# Tuning a nanobody against a Galdieria rhodanese domain

This site on a rhodanese domain-containing protein from Galdieria posed a mixed chemical problem. Nonpolar side chains lay among charged residues and exposed loop backbone, so a binder had to cover greasy surface while supplying partners for the polar groups it took away from water.

Target sequence: MSSLPLFSIKPDKLVESLRQGELRSGKLVVVDVRDDDRSLGSIVGSYWLPSDEFIKDVRTSVNHLLEVHPKAKKFVFHCQLSKVRGPRCANMFREEVAMNHQSRAQDMEVYLLEGGFQAFSHKYCRDRELVNGT

Starting nanobody (VHH): QVQLQESGGGLVQAGGSLRLSCAASGTTLSYLDTGWYRQAPGKEREFVATIGRDRYIKYADSVKGRFTISRDNAKNTVYLQMNSLKPEDTAVYYCAVSPYGNIERESFVSYWGQGTQVTVSS

A model of the two together, with the target as the first chain:
């Protein structure tokens, strides 16, 4: 049974992790599954993995994501609003990791960013250490 | 082990062109953000151009319109085409790679090449 739970994380809590250097230390990955709407701005340091690419081959996408982030324990998924693309991809990620990456799954936490990029940028868009412009 | 090898530097007259290449081994560039930095003598290393995994391309203001970054996934290589070169473009040029976005900020760069010298004579 052992599925990874999907947690919710508010923008303020994600910002605490970002300011503590968890992303730059490699412990945290912010996975942005938007497509053309990523051009509206993005969370600094986020890894772009558009939902269409992810869904097309979940196994390959998860393998690559884990390979390029070998120290990551926290994965925060989001789309624009975190209503459709974000939850869908986060759930596919959890299932793939629990099935085919059991050793990594032991210490892994998976989050959905509450309100997506819209909520995050609404509060933090003036902080260029956190949000890329436009 | 990630290794980046730059090539294509040299001496060129002002107004001329050069094409820099950065060949990668030990990683696949199509899954990463890639870019170019440069460092002139006595100055801090500065961002030149980046091409993200999201295909977003960004240039430093000083090179916009003259330099073009591109990536050839089949050759696992990133290029910097430099046209209309000026003496102030003289620098050591470094390839930069990261699994994290925003490598126009030096602190997000994970791997550097050895550098290739570009010298633009007046």
């Amino acid at each position: 049974m052992s599925s990874l739970p999907l947690f919710s994380i508010k923008p303020d809590k994600l910002v605490e992790s970002l300011r503590q250097g968890e992303l730059r230390s490699g412990k945290l990955v912010v996975v942005d599954v938007r497509d053309d709407d990523r051009s509206l701005g993005s969370i600094v340091g986020s890894y772009w993995l558009p939902s269409d690419e992810f869904i097309k081959d979940v196994r390959t996408s998860v393998n690559h994501l884990l390979e390029v982030h070998p120290k990551a324990k926290k994965f925060v998924f989001h789309c624009q609003l975190s209503k459709v693309r974000g939850p869908r991809c986060a759930n596919m990620f959890r299932e793939e990791v629990a099935m085919n990456h059991q050793s990594r799954a032991q210490d892994m936490e998976v989050y959905l960013l509450e309100g997506g990029f819209q909520a995050f940028s609404h509060k933090y868009c003036r902080d260029r250490e956190l949000v890329n412009g436009t | 082990q990630v290794q980046l090898q730059e090539s294509g530097g040299g001496l060129v007259q002002a107004g001329g062109s050069l094409r820099l290449s950065c060949a990668a081994s030990g990683t696949t560039l199509s899954y990463l953000d890639t870019g170019w930095y440069r460092q002139a003598p006595g100055k801090e290393r500065e961002f030149v151009a980046t091409i993200g995994r999201d295909r977003y391309i960004k240039y430093a203001d000083s090179v916009k319109g003259r330099f073009t970054i591109s990536r050839d996934n089949a050759k696992n290589t990133v290029y910097l085409q430099m046209n209309s070169l000026k003496p102030e473009d003289t620098a050591v040029y470094y390839c930069a790679v990261s699994p994290y976005g925003n490598i126009e900020r030096e602190s997000f760069v994970s791997y550097w090449g050895q550098g290739t010298q570009v010298t633009v004579s007046s």

All structures and binding effects here were computed, not measured. Numbering runs sequentially along each chain and follows no antibody scheme. Each trial was built on, and compared with, the best design up to that point, called the parent sequence.

## Trial 1: Y31->N

Y31->N in CDR1 was predicted to diminish binding sharply. The tyrosine had rested against target H64 and hydrogen-bonded to it, while its backbone bonded to target Y47. The variant could not be placed reliably, perhaps because a small amide offered too little surface to support this loop.

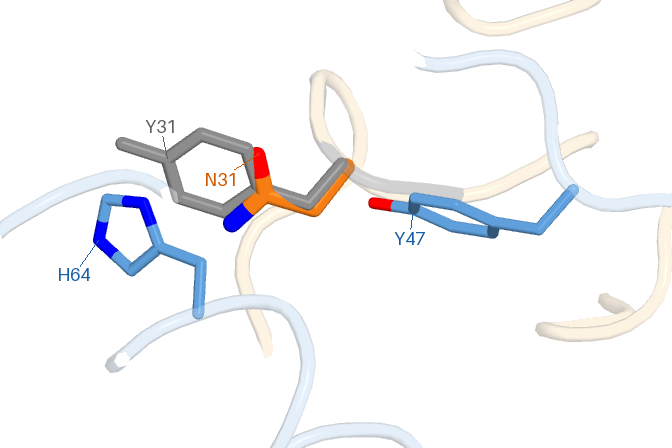
Y31->N is overlaid on the parent's pose near target Y47 and H64, with the old side chain gray, the new one orange and target residues blue. Only one of the repeated predictions is pictured each time, with dashes for its possible hydrogen bonds; only those that persist from model to model count as bonds in the text.

## Trial 2: F108->L

With F108->L in CDR3, predicted affinity decreased. The phenylalanine had covered target L23, R24, V44 and G45, and no dependable binding mode emerged without it. Leucine is also hydrophobic, so the breadth of the ring probably mattered.

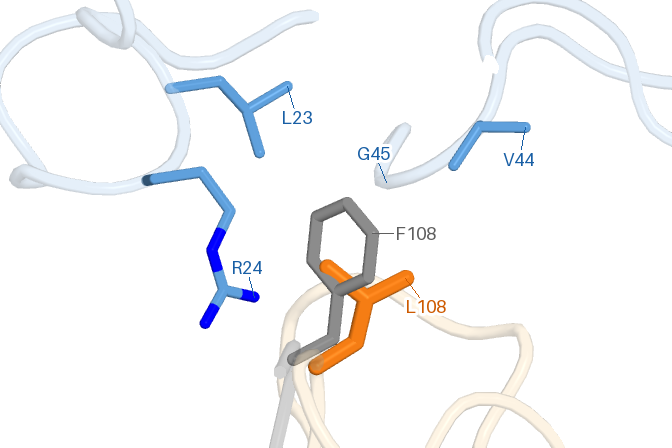
F108->L is shown with target L23, R24, V44 and G45.

## Trial 3: R105->N

The CDR3 substitution R105->N made the modelled interaction much weaker. Arginine had lain against target V44, hydrogen-bonded to the backbone of R128 and formed a salt bridge with E129. The variant's placement was uncertain, but asparagine lacks both the reach and the charge to reproduce that arrangement.

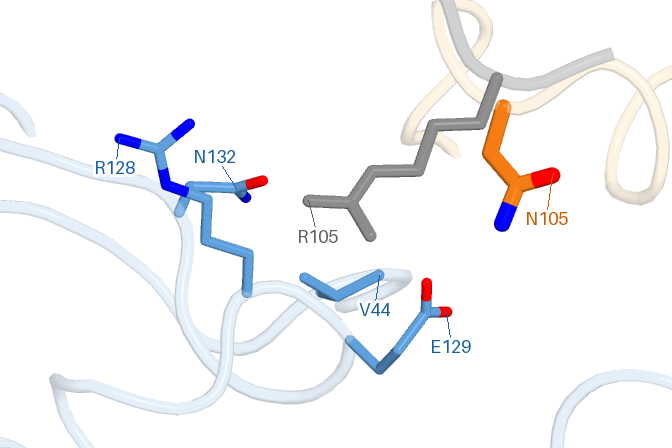
R105->N is overlaid on the parent's pose beside target V44, R128, E129 and N132.

## Trial 4: Y100->N

Y100->N in CDR3 outperformed the parent sequence in silico and was carried forward. Tyrosine had leaned on target L23 and H69. Asparagine stayed against L23, exchanged H69 for G45 and added a hydrogen bond to the L23 backbone. A compact polar group able to pair with main chain apparently suited this spot better than a large ring.

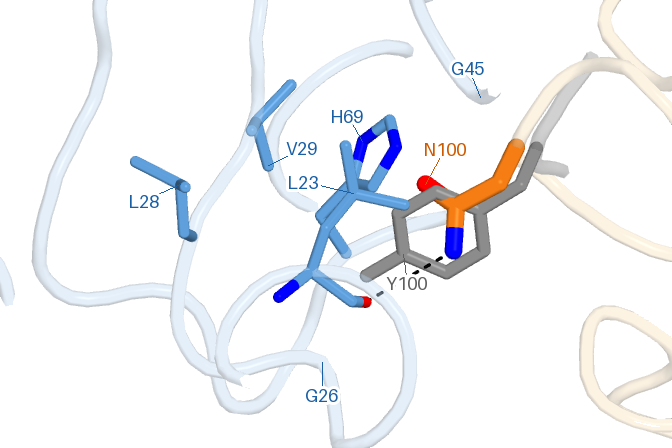
Y100->N is shown among target residues including L23, G45 and H69.

## Trial 5: Y31->V/G52->K/N102->D

Y31->V/G52->K/N102->D, one substitution in each CDR, left predicted affinity about the same and was not kept. V31 retained the contact with target H64 and the backbone bond to Y47, but lost the hydrogen bond to H64. Binder position 52 had no steady contact before or after. D102, like the asparagine, touched target V44 and bonded to N132 and the G45 backbone. Elsewhere, the backbone of binder P99 gained a bond to target H69. The even result may have hidden offsetting effects.

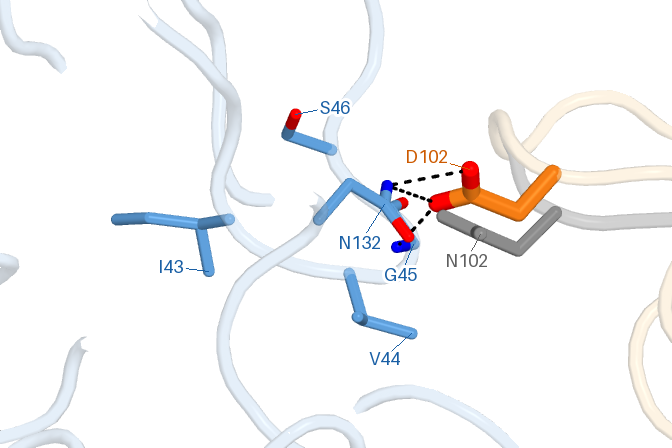
N102->D is shown with target I43, V44, G45, S46 and N132.

## Trial 6: G26->R/R53->K/S107->V

G26->R/R53->K/S107->V was expected to reduce affinity. Binder G26 in CDR1 and S107 in CDR3 had only grazed target E67 and R24, respectively. R53 in CDR2 had done much more, lying against target Y47 and W48, hydrogen-bonding to Y47 and the W48 backbone, and pairing with E53. Lysine keeps the charge but lacks arginine's flat array of hydrogen-bond donors. That was a plausible cause, although the variant gave no trustworthy structure and no substitution was isolated.

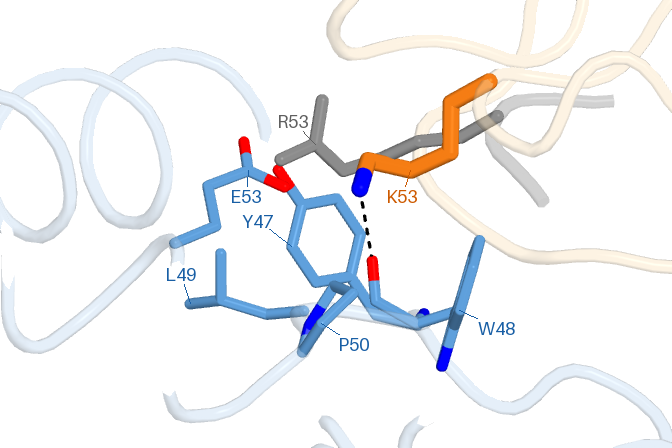
R53->K is shown with target Y47, W48, L49, P50 and E53.

## Trial 7: R53->H/D54->R/N100->Y

The modelled interaction got weaker with R53->H/D54->R/N100->Y. Binder H53 still met target Y47 and W48, but lost the hydrogen bond to Y47 and the salt bridge to E53. Next door, reversing the charge at position 54 traded a salt bridge with target R38 for one with E53 and added contact with P50. The restored Y100 moved from target G45 back to H69 while keeping the bond to the L23 backbone. New bonds from binder P99 and S107 evidently did not compensate, and either the CDR2 changes or the reversal of trial 4 could have been responsible.

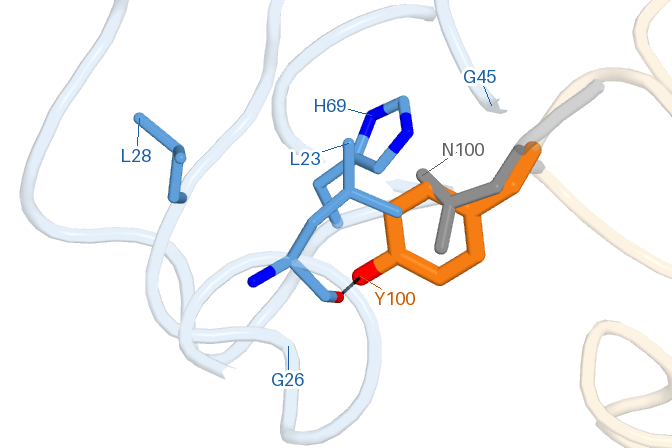
N100->Y is shown among target residues including L23, G45 and H69.

## Trial 8: N102->D

On its own, N102->D made no appreciable difference to predicted binding, and the parent sequence stayed. Aspartate preserved the contact with target V44 and the hydrogen bonds to N132 and the G45 backbone. The two side chains have nearly the same shape, which seemed to count for more here than charge.

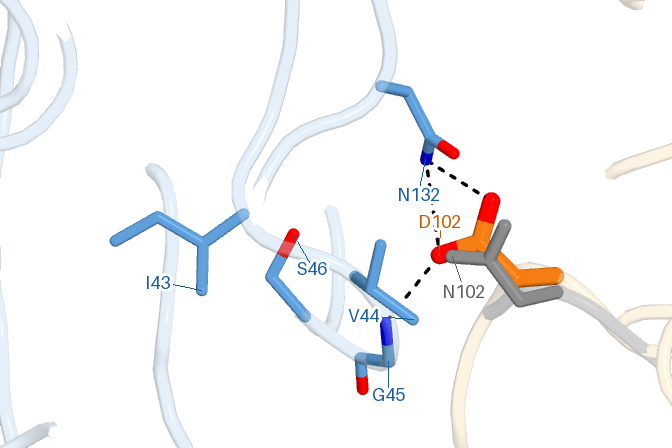
N102->D appears beside target N132 and the stretch from I43 to S46.

## Trial 9: Y31->V

Y31->V alone underperformed in silico by a wide margin. Valine removed the ring and hydroxyl available to target H64, and the model found no convincing complex. Yet the same substitution had been tolerated in trial 5, which suggested that its cost depended on the rest of the binder. The contacts did not reveal how.

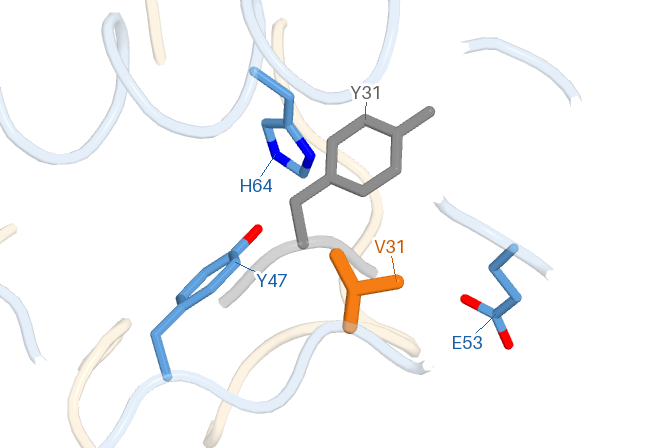
Y31->V is shown with target Y47, E53 and H64.

## Trial 10: G52->K/P99->V/N102->D

Predicted affinity increased with G52->K/P99->V/N102->D, which became the parent sequence. K52 had no steady partner, and D102 kept the asparagine's contacts. In CDR3, V99 lay against target V68 and H69 as proline had, and added a bond from its backbone to H69. Removing proline's ring may have let the loop settle more comfortably. However, P99->V was never tested alone, and such a bond had appeared in trials 5 and 7 without a net gain, so the credit belonged to the combination.

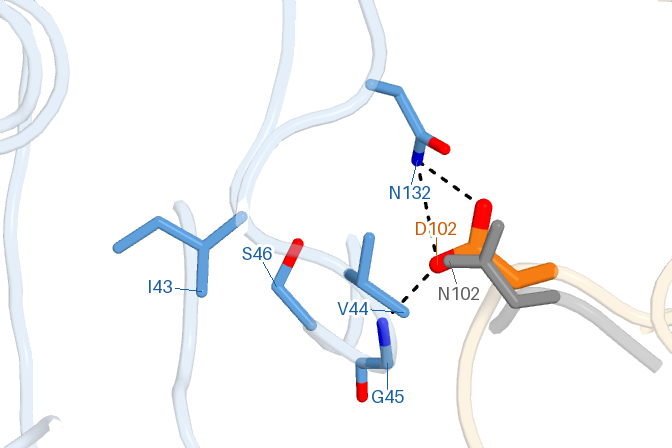
N102->D is drawn against target I43, V44, G45, S46 and N132.

## Trial 11: L32->K/V99->I/G101->K

L32->K/V99->I/G101->K was predicted to diminish binding greatly. Binder L32 in CDR1 and V99 had both contacted target V68, while G101 in CDR3 had paired backbone to backbone with target S46. Lysine could have put a charge on the nonpolar patch at position 32 or crowded the close approach at 101, and isoleucine added bulk too. With no reliable structure, these remained guesses.

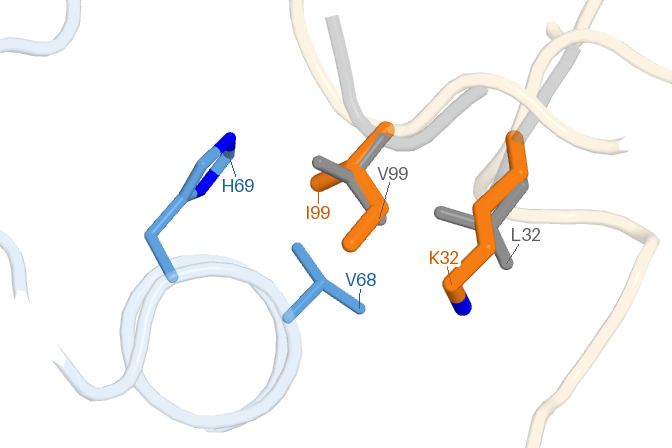
V99->I and L32->K are overlaid on the parent's pose near target V68 and H69.

## Trial 12: T27->I/D54->N/R105->M

A large drop in predicted affinity followed T27->I/D54->N/R105->M. Position 27 in CDR1 lost only a glancing contact with target V68, and N54 stayed against target W48. M105 merely brushed target V44, giving up arginine's salt bridge to E129 and its hydrogen bonds to N132 and the R128 backbone. Binder S107 gained a bond to target R24. Taken with trial 3, this made the loss of R105 the likeliest cause, since methionine offers length without the polar tip.

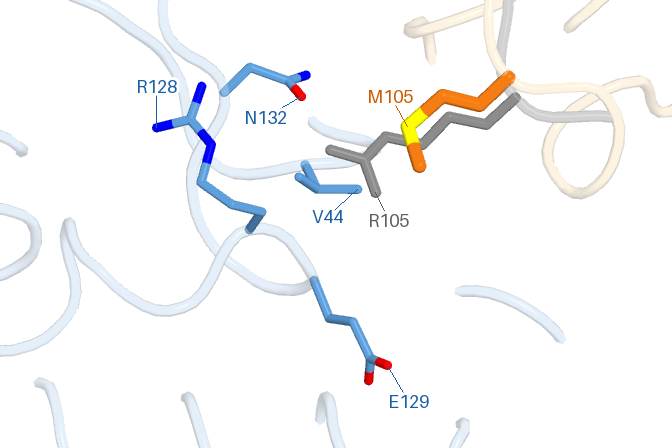
R105->M is shown with target V44, R128, E129 and N132.

## Trial 13: Y31->F/G101->P/F108->G

With Y31->F/G101->P/F108->G, the modelled interaction became far weaker. No clear binding mode survived, and each substitution removed something potentially useful. F31 lacked the hydroxyl for bonding to target H64, P101 stiffened the backbone facing target S46 and removed its NH, and G108 left no side chain to cover target L23 and V44. Their shares of the loss could not be separated.

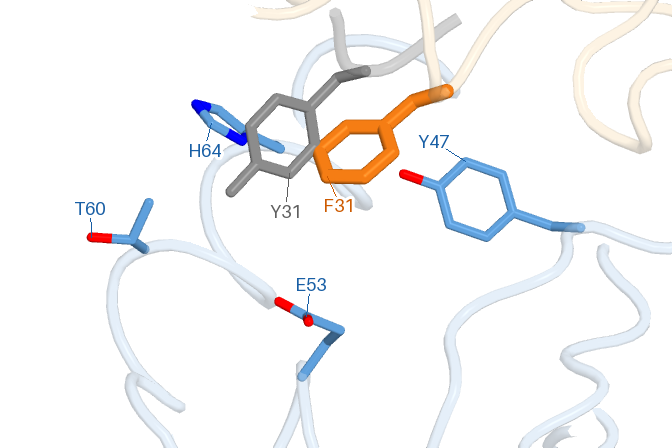
Y31->F is shown with target Y47, E53, T60 and H64.

## Trial 14: D102->G

D102->G was expected to reduce affinity substantially. Aspartate had touched target V44 and bonded to N132 and the G45 backbone, and without it the binder's position became uncertain. Because asparagine had served equally well, the loss probably came from deleting the short polar side chain or loosening CDR3, more than from removing the charge.

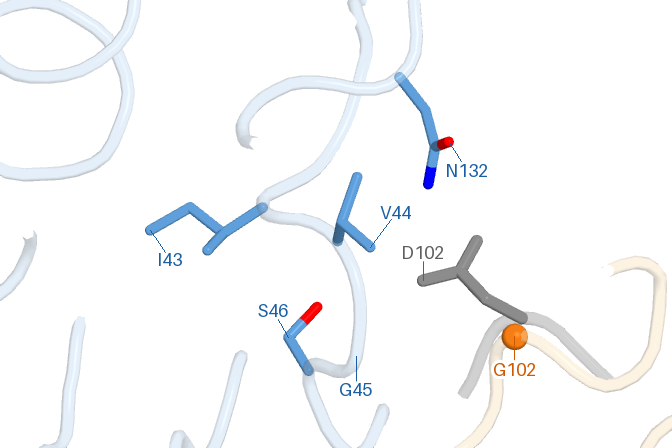
D102->G is overlaid on the parent's pose near target I43, V44, G45, S46 and N132.

## Trial 15: L32->F

L32->F underperformed the parent sequence in silico. Both side chains rested on target V68, so the contacts did not explain the difference. The larger ring found no new partner and may simply have fitted less well.

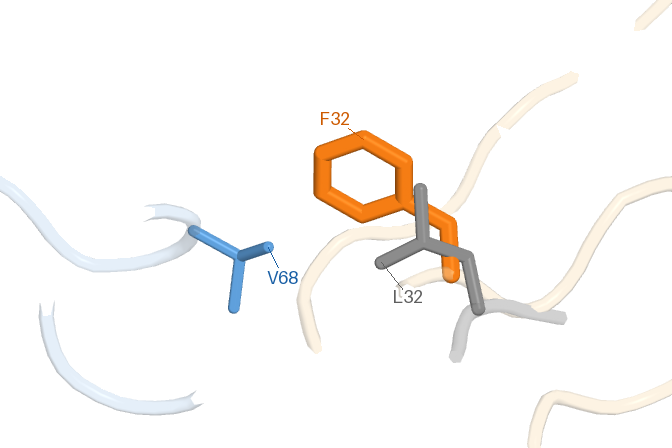
L32->F is shown with target V68.

## Trial 16: T28->I/Y31->V/I103->L

T28->I/Y31->V/I103->L was predicted to boost binding strongly and was kept. In CDR1, T28 had lacked a steady contact, whereas I28 reached target H64. V31 also lay against H64 and kept its backbone bond to Y47, though the hydrogen bond to H64 was gone. Position 103 in CDR3 had no lasting contact in either form.

The interface also shifted elsewhere. Binder K52 settled against target W48, and R53 moved its nonpolar contact from target Y47 to W48 and L49. Binder D54 left target W48, and V99 left V68. Two aliphatic side chains may together have replaced the tyrosine at H64, but none of the substitutions was isolated here. The parent sequence also already carried K52 and D102, the companions with which V31 had been tolerated in trial 5.

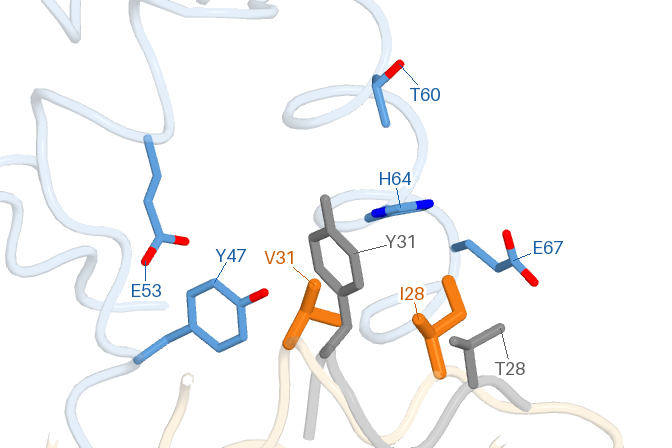
Y31->V and T28->I are shown with target Y47, E53, T60, H64 and E67.

## The final design

The best design came from trial 16 and carried T28->I/Y31->V/G52->K/P99->V/Y100->N/N102->D/I103->L. It far outperformed the starting nanobody in silico, and its interface was predicted with confidence.

Final sequence: QVQLQESGGGLVQAGGSLRLSCAASGTILSVLDTGWYRQAPGKEREFVATIKRDRYIKYADSVKGRFTISRDNAKNTVYLQMNSLKPEDTAVYYCAVSVNGDLERESFVSYWGQGTQVTVSS

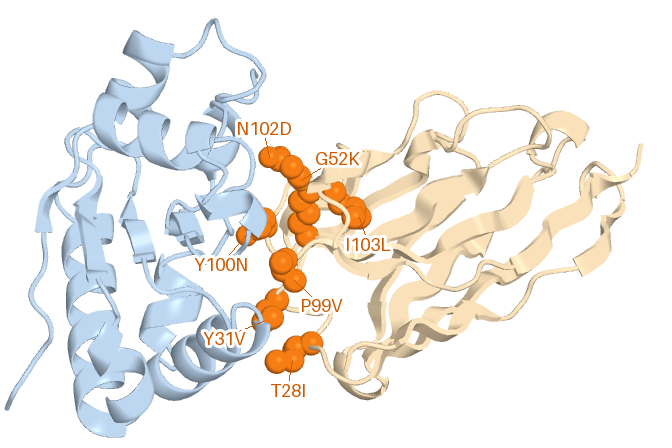
The whole final complex is shown with the target pale blue, the binder pale orange and the side chains that differ from the start as orange spheres.

## What this target wants from a binder

In CDR3, the predictions favored arginine at 105 reaching target E129, a broad aromatic ring at 108 over target L23 and V44, and short polar residues facing exposed backbone: asparagine at 100, and aspartate or asparagine at 102. Valine at 99, beside target H69, was favored as part of a combination.

In CDR2, they favored arginine at 53 against target Y47, W48 and E53, although it was only replaced alongside other residues. In the final model, binder R55 formed salt bridges with target D35, D52 and E53, and binder K52 and Y56 lay against W48. Positions 55 and 56 were never varied.

In CDR1, they favored leucine at 32 on target V68 and nonpolar cover for target H64, from either Y31 or, in the final background, I28 with V31.

The models argued against shrinking binder residue 31 by itself in the early designs, trimming 102 or 108, putting a ring at 32, and replacing R105 with a neutral residue. Glycine looked safest at 101, though both replacements came with other suspect substitutions.